Biochemist: How does a nanobody grip a surface that mixes greasy methionines with lysines and an exposed strand? That is the problem posed by this putative sterol carrier protein from Aestuariispira.

The target sequence is MTIESVESRISDLMAKNAPLNATIKFEFKDGGILVVESTEEVSGIAHEDGPADCTVKVKSTDLVKMMDGKLDPMLAFTMGKLKVKGDMGVAMKLTKFFE

The starting nanobody is QVQLQESGGGLVQAGGSLRLSCAASGNNLNIFFMGWYRQAPGKEREFVAGILWNGTTYYADSVKGRFTISRDNAKNTVYLQMNSLKPEDTAVYYCAVILDDRSGDEWREVYWGQGTQVTVSS

Folding the sequences together gives this model.
């Protein structure tokens, strides 16, 4: 998985869904960062580290499995494949993206 | 720290019912999620049911219509009512709790109970 292919998948999901009204940071265990801003006024993805309302640490391949519907986000979280800090309400909104 | 006390497991005939309980205790608990997972011998642990702080419930497809999750917020206790039990429901059932991190500086942790055995005989 390349970070660019993961970014493309996230961008597609942002286009299909209502805004999160938050900034979410993905820290990939296999390297790289995506900072996703999703509001009614602004949507975008940056590769530079920055502040976020919610940070998710995950392998890029596991995130793709979740986006493909092959890995349940709540199960991934309880198994330790997905780590979360910050606003849990934002994290729960993200699970709707994977439906 | 969170301490979890599970109860309600046992042996039951197929078609019977059991009610599991899990009480969470500790100082200044702010519980985001409480749920139940199960693990049969030789299988991976699987999700059964969960309930969020706002009352939203989730169920695995295999238990929908048979199991009901509920909580008592005053007691920080989650319940799993298991009806119409089948031999396939035989497993160790684990309580899981996720706390809401009030500071936002720490990775969220899942706290697990020690498990309670449920055995459904045919």
């Amino acid at each position: 998985m390349t970070i660019e292919s993961v970014e493309s998948r996230i961008s597609d999901l942002m286009a299909k869904n209502a805004p999160l009204n938050a900034t979410i940071k993905f820290e990939f265990k296999d390297g790289g960062i995506l900072v996703v801003e999703s509001t009614e006024e602004v949507s975008g993805i940056a590769h530079e580290d920055g502040p976020a309302d919610c940070t998710v640490k995950v392998k890029s391949t596991d995130l793709v499995k979740m986006m493909d519907g092959k890995l349940d986000p709540m199960l991934a979280f309880t198994m330790g494949k997905l780590k979360v800090k910050g606003d849990m309400g934002v994290a729960m909104k993200l699970t709707k993206f994977f439906e | 720290q969170v301490q979890l006390q599970e109860s309600g497991g046992g042996l039951v005939q197929a078609g019977g019912s059991l009610r599991l309980s899990c009480a969470a205790s500790g100082n200044n608990l702010n519980i985001f999620f409480m749920g139940w997972y199960r693990q049969a011998p030789g299988k991976e642990r699987e999700f059964v049911a969960g309930i969020l702080w706002n009352g939203t419930t989730y169920y695995a497809d295999s238990v929908k219509g048979r199991f009901t999750i509920s909580r008592d917020n005053a007691k920080n206790t989650v319940y799993l009512q298991m009806n119409s039990l089948k031999p396939e429901d035989t497993a160790v059932y684990y309580c899981a709790v996720i706390l809401d991190d009030r500071s936002g500086d720490e990775w969220r942790e899942v706290y697990w109970g020690q498990g309670t055995q449920v055995t459904v005989s045919s």

Structural biologist: Every structure and outcome here is computed, and nothing is measured. Numbering is sequential along each chain, with no antibody scheme. The target offers a helical patch around Met74, Phe77, Thr78, Met88 and Met92, beside a strand carrying Lys83, Val84 and Lys85. The binder starts with CDR1 and framework residues on the helices, and CDR3 reaching across to the strand.

Biochemist: Does Phe32→Tyr in CDR1 weaken or strengthen binding?

Structural biologist: Neither; predicted binding is steady. Phe32 rests on the target's Met88 and Met92. The tyrosine cannot be placed reliably, so its hydroxyl's role is unclear. We keep the starting design.

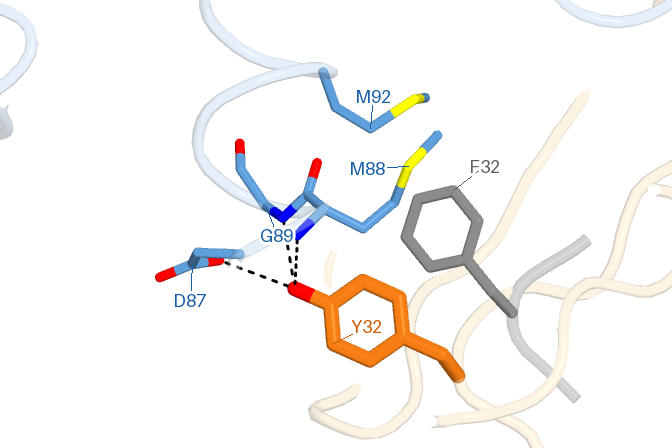
Phe32→Tyr near target Met88 and Met92, with the old side chain gray, the new one orange and target residues blue. Throughout, dashed lines are the polar contacts of just the one model drawn; some don't hold up in repeat predictions, and the text doesn't count them.

Biochemist: Is Phe32→Asn harmful or helpful?

Structural biologist: Neither, the model suggests. Asparagine keeps target Met88 but lets go of Met92, which the binder's Phe33 picks up, perhaps compensating. The mutation is left out.

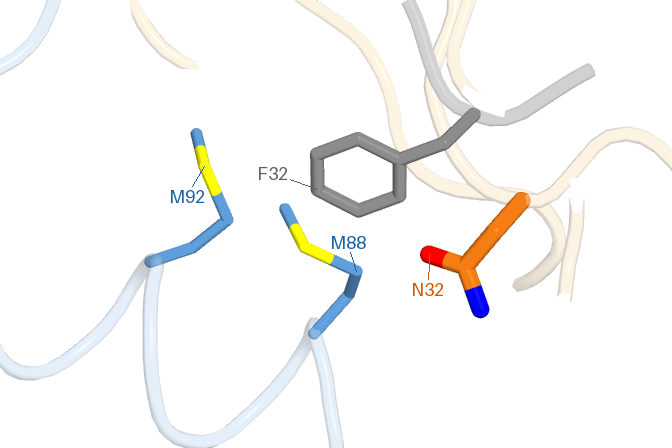
Phe32→Asn beside target Met88 and Met92.

Biochemist: Does Phe32→Asn + Tyr58→Phe + Asp105→Tyr improve recognition?

Structural biologist: No; predicted recognition is unaffected. Asn32 behaves as before. In CDR2, Phe58 settles against target Met92 and Lys96, where tyrosine only grazed Met92. CDR3 position 105 still just brushes target Lys85, while the binder's Arg108 stops leaning on Val84. None is kept.

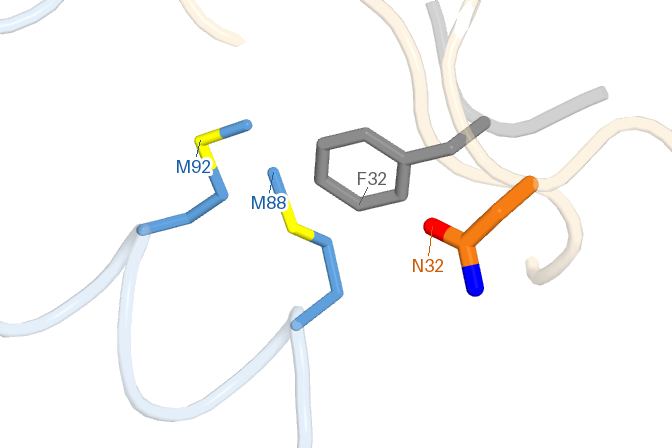
Phe32→Asn, from the triple variant, with target Met88 and Met92.

Biochemist: What does Arg108→His in CDR3 do to binding strength?

Structural biologist: It strengthens it, in the prediction. Both residues pair backbone to backbone with target Val84, hydrogen-bond to the Gly86 backbone and touch Met88. Histidine trades contact with Phe77 for Lys85. A compact, mostly neutral ring may suit this lysine-rich strand better than a long cation. This becomes the working design.

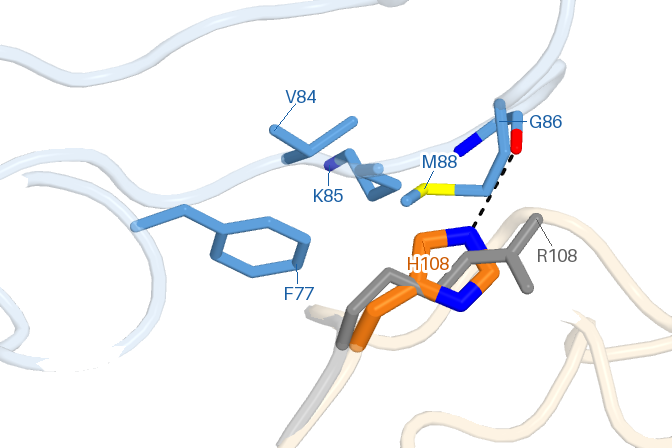
Arg108→His among target Phe77, Val84, Lys85, Gly86 and Met88.

Biochemist: Does Glu106→Lys hurt or help?

Structural biologist: Apparently neither, as modelled. Either side chain only skims target Val84 and Lys85, probably too loosely for the charge reversal to matter. The working design stands.

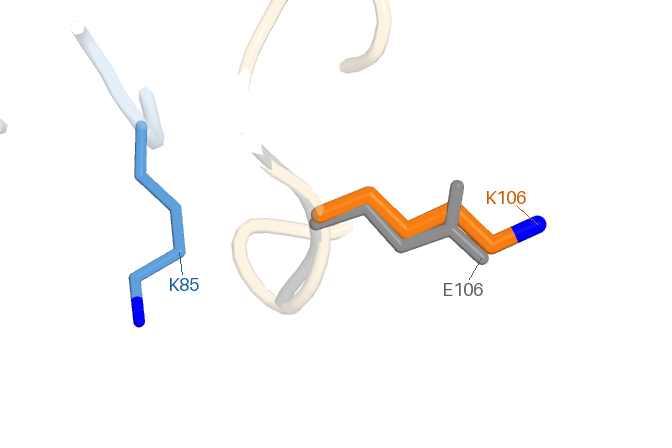
Glu106→Lys near target Lys85.

Biochemist: Is the target better recognized with Phe33→Thr + Trp53→Thr + Gly104→Tyr?

Structural biologist: No, predicted recognition worsens. Phe33 covered target Met74, Trp53 in CDR2 had no lasting partner, and Gly104 in CDR3 grazed Lys85 and Gly86. None of the replacements has a dependable position, so the cause is uncertain. All are dropped.

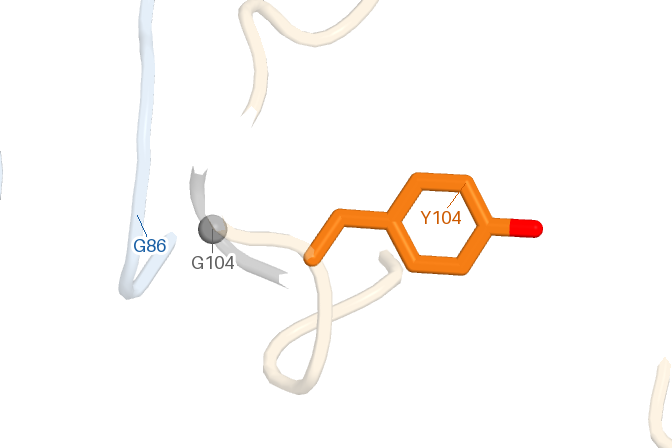
Gly104→Tyr, from the triple variant, near target Gly86.

Biochemist: Does Val110→Pro in CDR3 loosen or tighten binding?

Structural biologist: Neither is predicted. Proline gives up valine's faint contact with target Phe77 and Thr78, and binder Phe33 leaves Met74. Meanwhile, the binder's Phe32 reaches Phe77, Asp100 meets Met88, and Tyr37 bonds to the Thr78 backbone. These shifts may cancel, and valine stays.

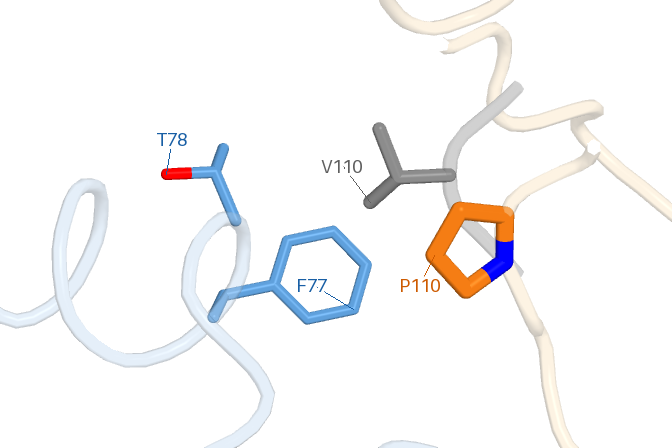
Val110→Pro beside target Phe77 and Thr78.

Biochemist: Is Asp100→Pro + Glu106→Lys + Val110→Thr harmful or helpful?

Structural biologist: Helpful, the model suggests. Pro100 nestles against target Met88 and Thr110 against Thr78, firming up marginal contacts, while Lys106 stays peripheral. In the framework, Tyr37 gains Leu75 and a hydrogen bond to the Met74 backbone, and Phe47 reaches Met74, although His108 loses its bond to Gly86.

Proline plausibly suits a methionine better than a carboxylate does, and may stiffen CDR3, but neither it nor Thr110 is isolated. All three enter the working design.

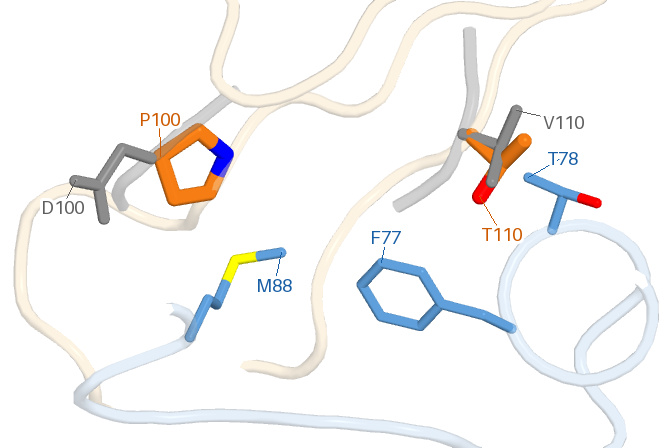
Val110→Thr and Asp100→Pro with target Phe77, Thr78 and Met88.

Biochemist: Does Pro100→Ile + Lys106→Val + His108→Asn improve recognition?

Structural biologist: No, predicted recognition worsens sharply. Ile100 loses target Met88, and Val106 remains marginal. In the working design, His108 now touches Phe77, Lys83, Val84 and Met88 and bonds to the Phe77 backbone. Asparagine keeps the Val84 pairing but loses Lys83, Met88 and that bond. Uncovering Met88 may be the cost, despite a new bond from Thr110 to the Thr78 backbone. We discard the set.

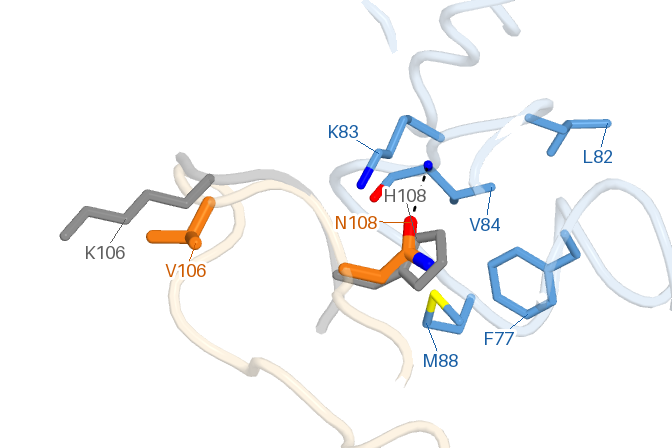
His108→Asn and Lys106→Val with target Phe77, Lys83, Val84 and Met88.

Biochemist: Does Trp107→Asp weaken or strengthen binding?

Structural biologist: It weakens predicted binding. This CDR3 tryptophan lies across the target's Thr55, Lys57, Lys83, Val84 and Lys85, whereas aspartate reaches only Lys83. An acid looks natural among lysines, but their hydrocarbon stems seem to prefer a broad ring. Tryptophan stays.

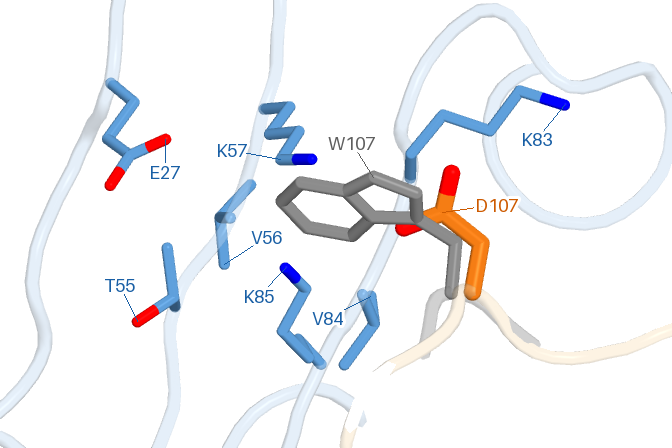
Trp107→Asp facing target Thr55, Lys57, Lys83, Val84 and Lys85.

Biochemist: Would Trp107→Ile + His108→Met + Thr110→Gln hurt or help?

Structural biologist: It is predicted to hurt badly. The original residues span the target's strand and Thr78, and the model cannot place their replacements with confidence. Losing both rings is a plausible cause, though the effects cannot be separated. None is adopted.

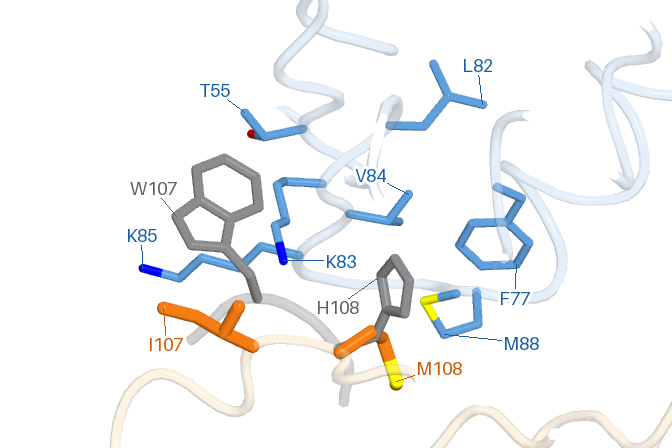
His108→Met and Trp107→Ile near target Phe77, Lys83, Val84 and Lys85.

Biochemist: Does Leu52→Ile in CDR2 sharpen recognition?

Structural biologist: No; computed recognition is unaffected. Both isomers sit against target Met92, whose flexible side chain probably accommodates either branching. Leucine stays.

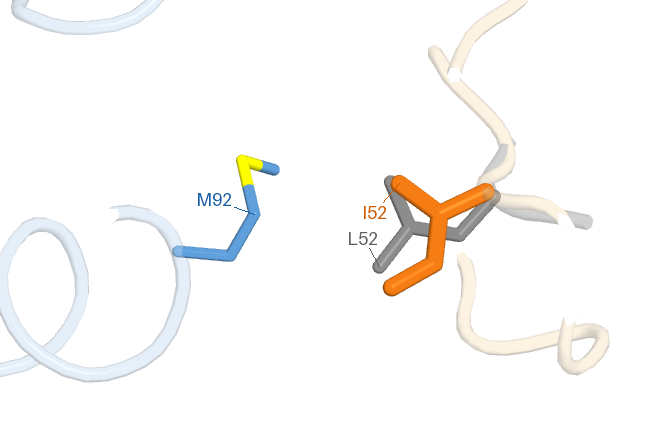
Leu52→Ile against target Met92.

Biochemist: Is binding weaker or stronger with Ile98→Phe in CDR3?

Structural biologist: Weaker, by prediction. Both residues touch target Phe77, Thr78 and Met88, but the neighbors suffer. Binder Tyr37 loses its hydrogen bond to Thr78, and His108 loses its bond to Phe77 and its snug fit on Val84. Tyr58 gains Met74, but the larger ring seems to crowd the center. We keep isoleucine.

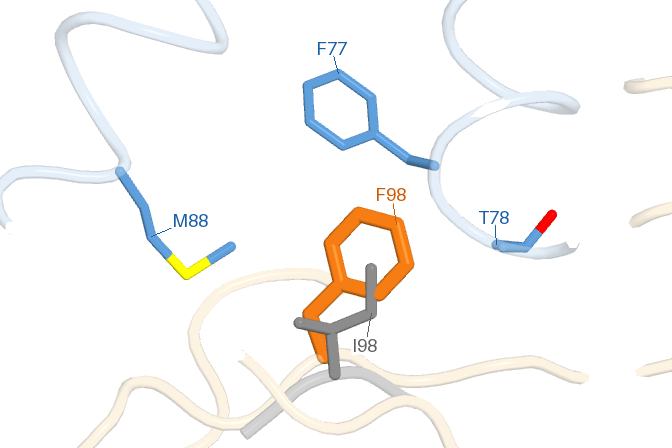
Ile98→Phe among target Phe77, Thr78 and Met88.

Biochemist: Is Gly104→Lys harmful or helpful?

Structural biologist: Neither, as far as the model shows. Lysine rests on target Gly86, which glycine only grazed, with no evident benefit. Glycine remains.

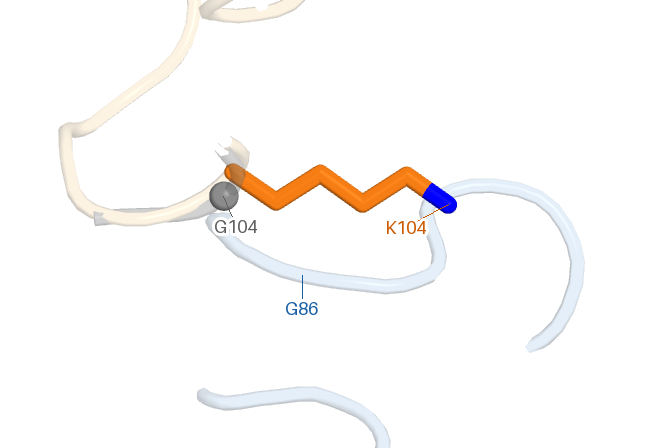
Gly104→Lys beside target Gly86.

Biochemist: Does Phe33→Tyr + Tyr58→Arg + Gly104→Val improve recognition?

Structural biologist: No, predicted recognition becomes far worse. Tyr33 still covers target Met74, and Val104 hardly reaches Lys85. Tyr58, which now lies on target Met92 and Lys96, gives way to an arginine forming salt bridges with Asp72 and Glu99. Binder Tyr37 also loses its bond to Met74. Exposed ion pairs may poorly replace nonpolar packing, though arginine is not isolated. The variant is dropped.

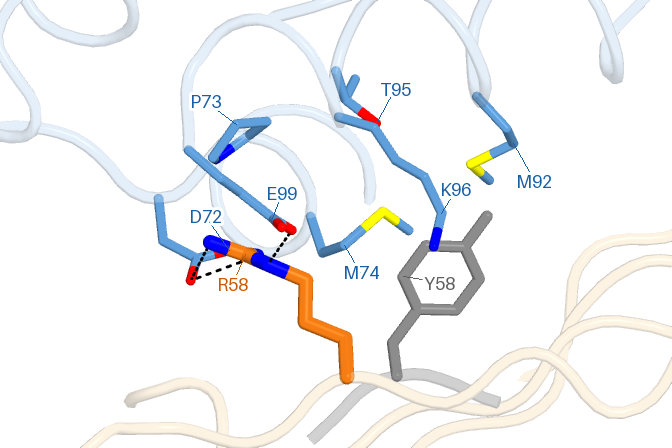
Tyr58→Arg with target Asp72, Met92, Lys96 and Glu99.

Biochemist: Does Tyr58→Asn + His108→Tyr + Thr110→Val weaken or strengthen binding?

Structural biologist: It weakens modelled binding. Asn58 leaves target Met92 and Lys96. Tyr108 keeps the Val84 backbone pairing but loses the Phe77 bond and its fit against Lys83 and Val84. The framework slips from Met74 and Met79. Val110 adds Phe77, and binder Glu109 forms a salt bridge with Lys83, seemingly too little in return. The working design stands.

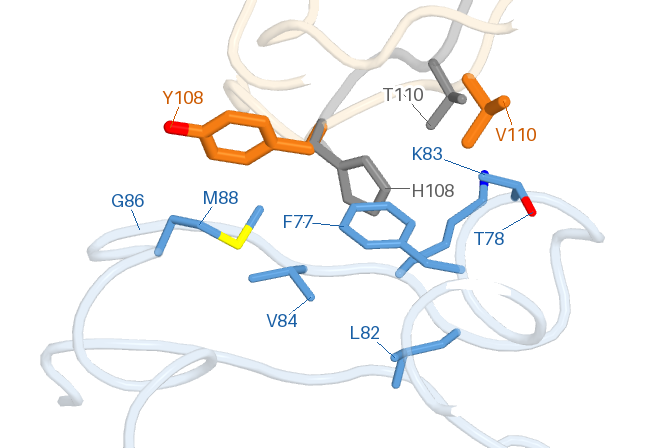
His108→Tyr and Thr110→Val with target Phe77, Thr78, Val84 and Met88.

Biochemist: Is Tyr58→Ser + Gly104→Asp + Lys106→Gly harmful or helpful?

Structural biologist: Harmful, the prediction indicates. Ser58 loses target Met92 and Lys96, Asp104 has no stable partner, and Gly106 stays marginal. Binder His108 also loses its bond to Phe77. Removing the ring at 58 is again a suspect, but never acts alone. None is kept.

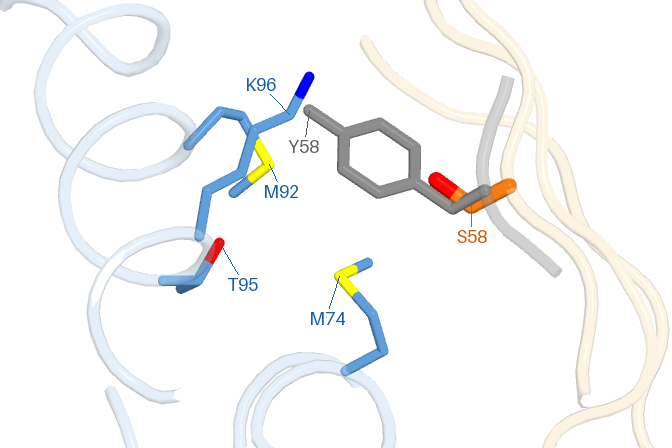
Tyr58→Ser near target Met74, Met92 and Lys96.

Biochemist: Does Trp53→Ser improve recognition?

Structural biologist: Yes, predicted recognition improves. Neither residue holds a lasting contact with the target, so direct contacts don't explain it. Binder Tyr37 and Tyr58 both gain packing against Met74, which suggests that a smaller side chain lets the neighboring surface settle. Serine joins the working design.

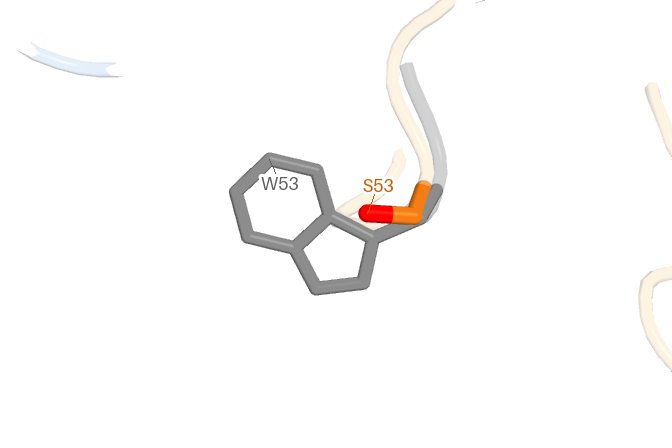
Trp53→Ser, with no target residue near enough to be drawn.

Biochemist: Which design comes out best overall?

Structural biologist: That one, carrying Trp53→Ser + Asp100→Pro + Glu106→Lys + Arg108→His + Val110→Thr. It is predicted to bind far better than the start, with moderate confidence in the interface.

Its sequence is QVQLQESGGGLVQAGGSLRLSCAASGNNLNIFFMGWYRQAPGKEREFVAGILSNGTTYYADSVKGRFTISRDNAKNTVYLQMNSLKPEDTAVYYCAVILPDRSGDKWHETYWGQGTQVTVSS

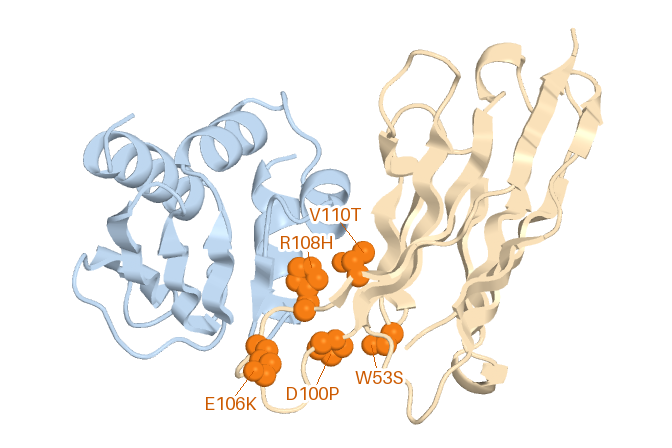
The final complex, with the target pale blue, the binder pale orange and the side chains that differ from the start as orange spheres.

Biochemist: So what does this target want from a binder?

Structural biologist: At the target's strand, the predictions favor a broad ring, Trp107, across the lysine stems, and a compact one, His108, whose backbone pairs with Val84. On the helices, they favor modest side chains around Phe77, Thr78 and Met88: Ile98, with Pro100 and Thr110 supported only as part of a set. The binder's aromatic Phe33, Tyr37, Phe47 and Tyr58 gather around Met74, with Tyr37 adding hydrogen bonds. Phe32, Leu52 and Tyr58 cover Met92, and Trp112 rests on Thr78 and Met79.

Binder positions 32, 52, 104 and 106 tolerate the single mutations tried, and serine is favored over tryptophan at 53. The predictions argue against extra bulk at 98 and an acid at 107. Less directly, they discourage replacing His108, removing the ring at 58, or trading packing for salt bridges.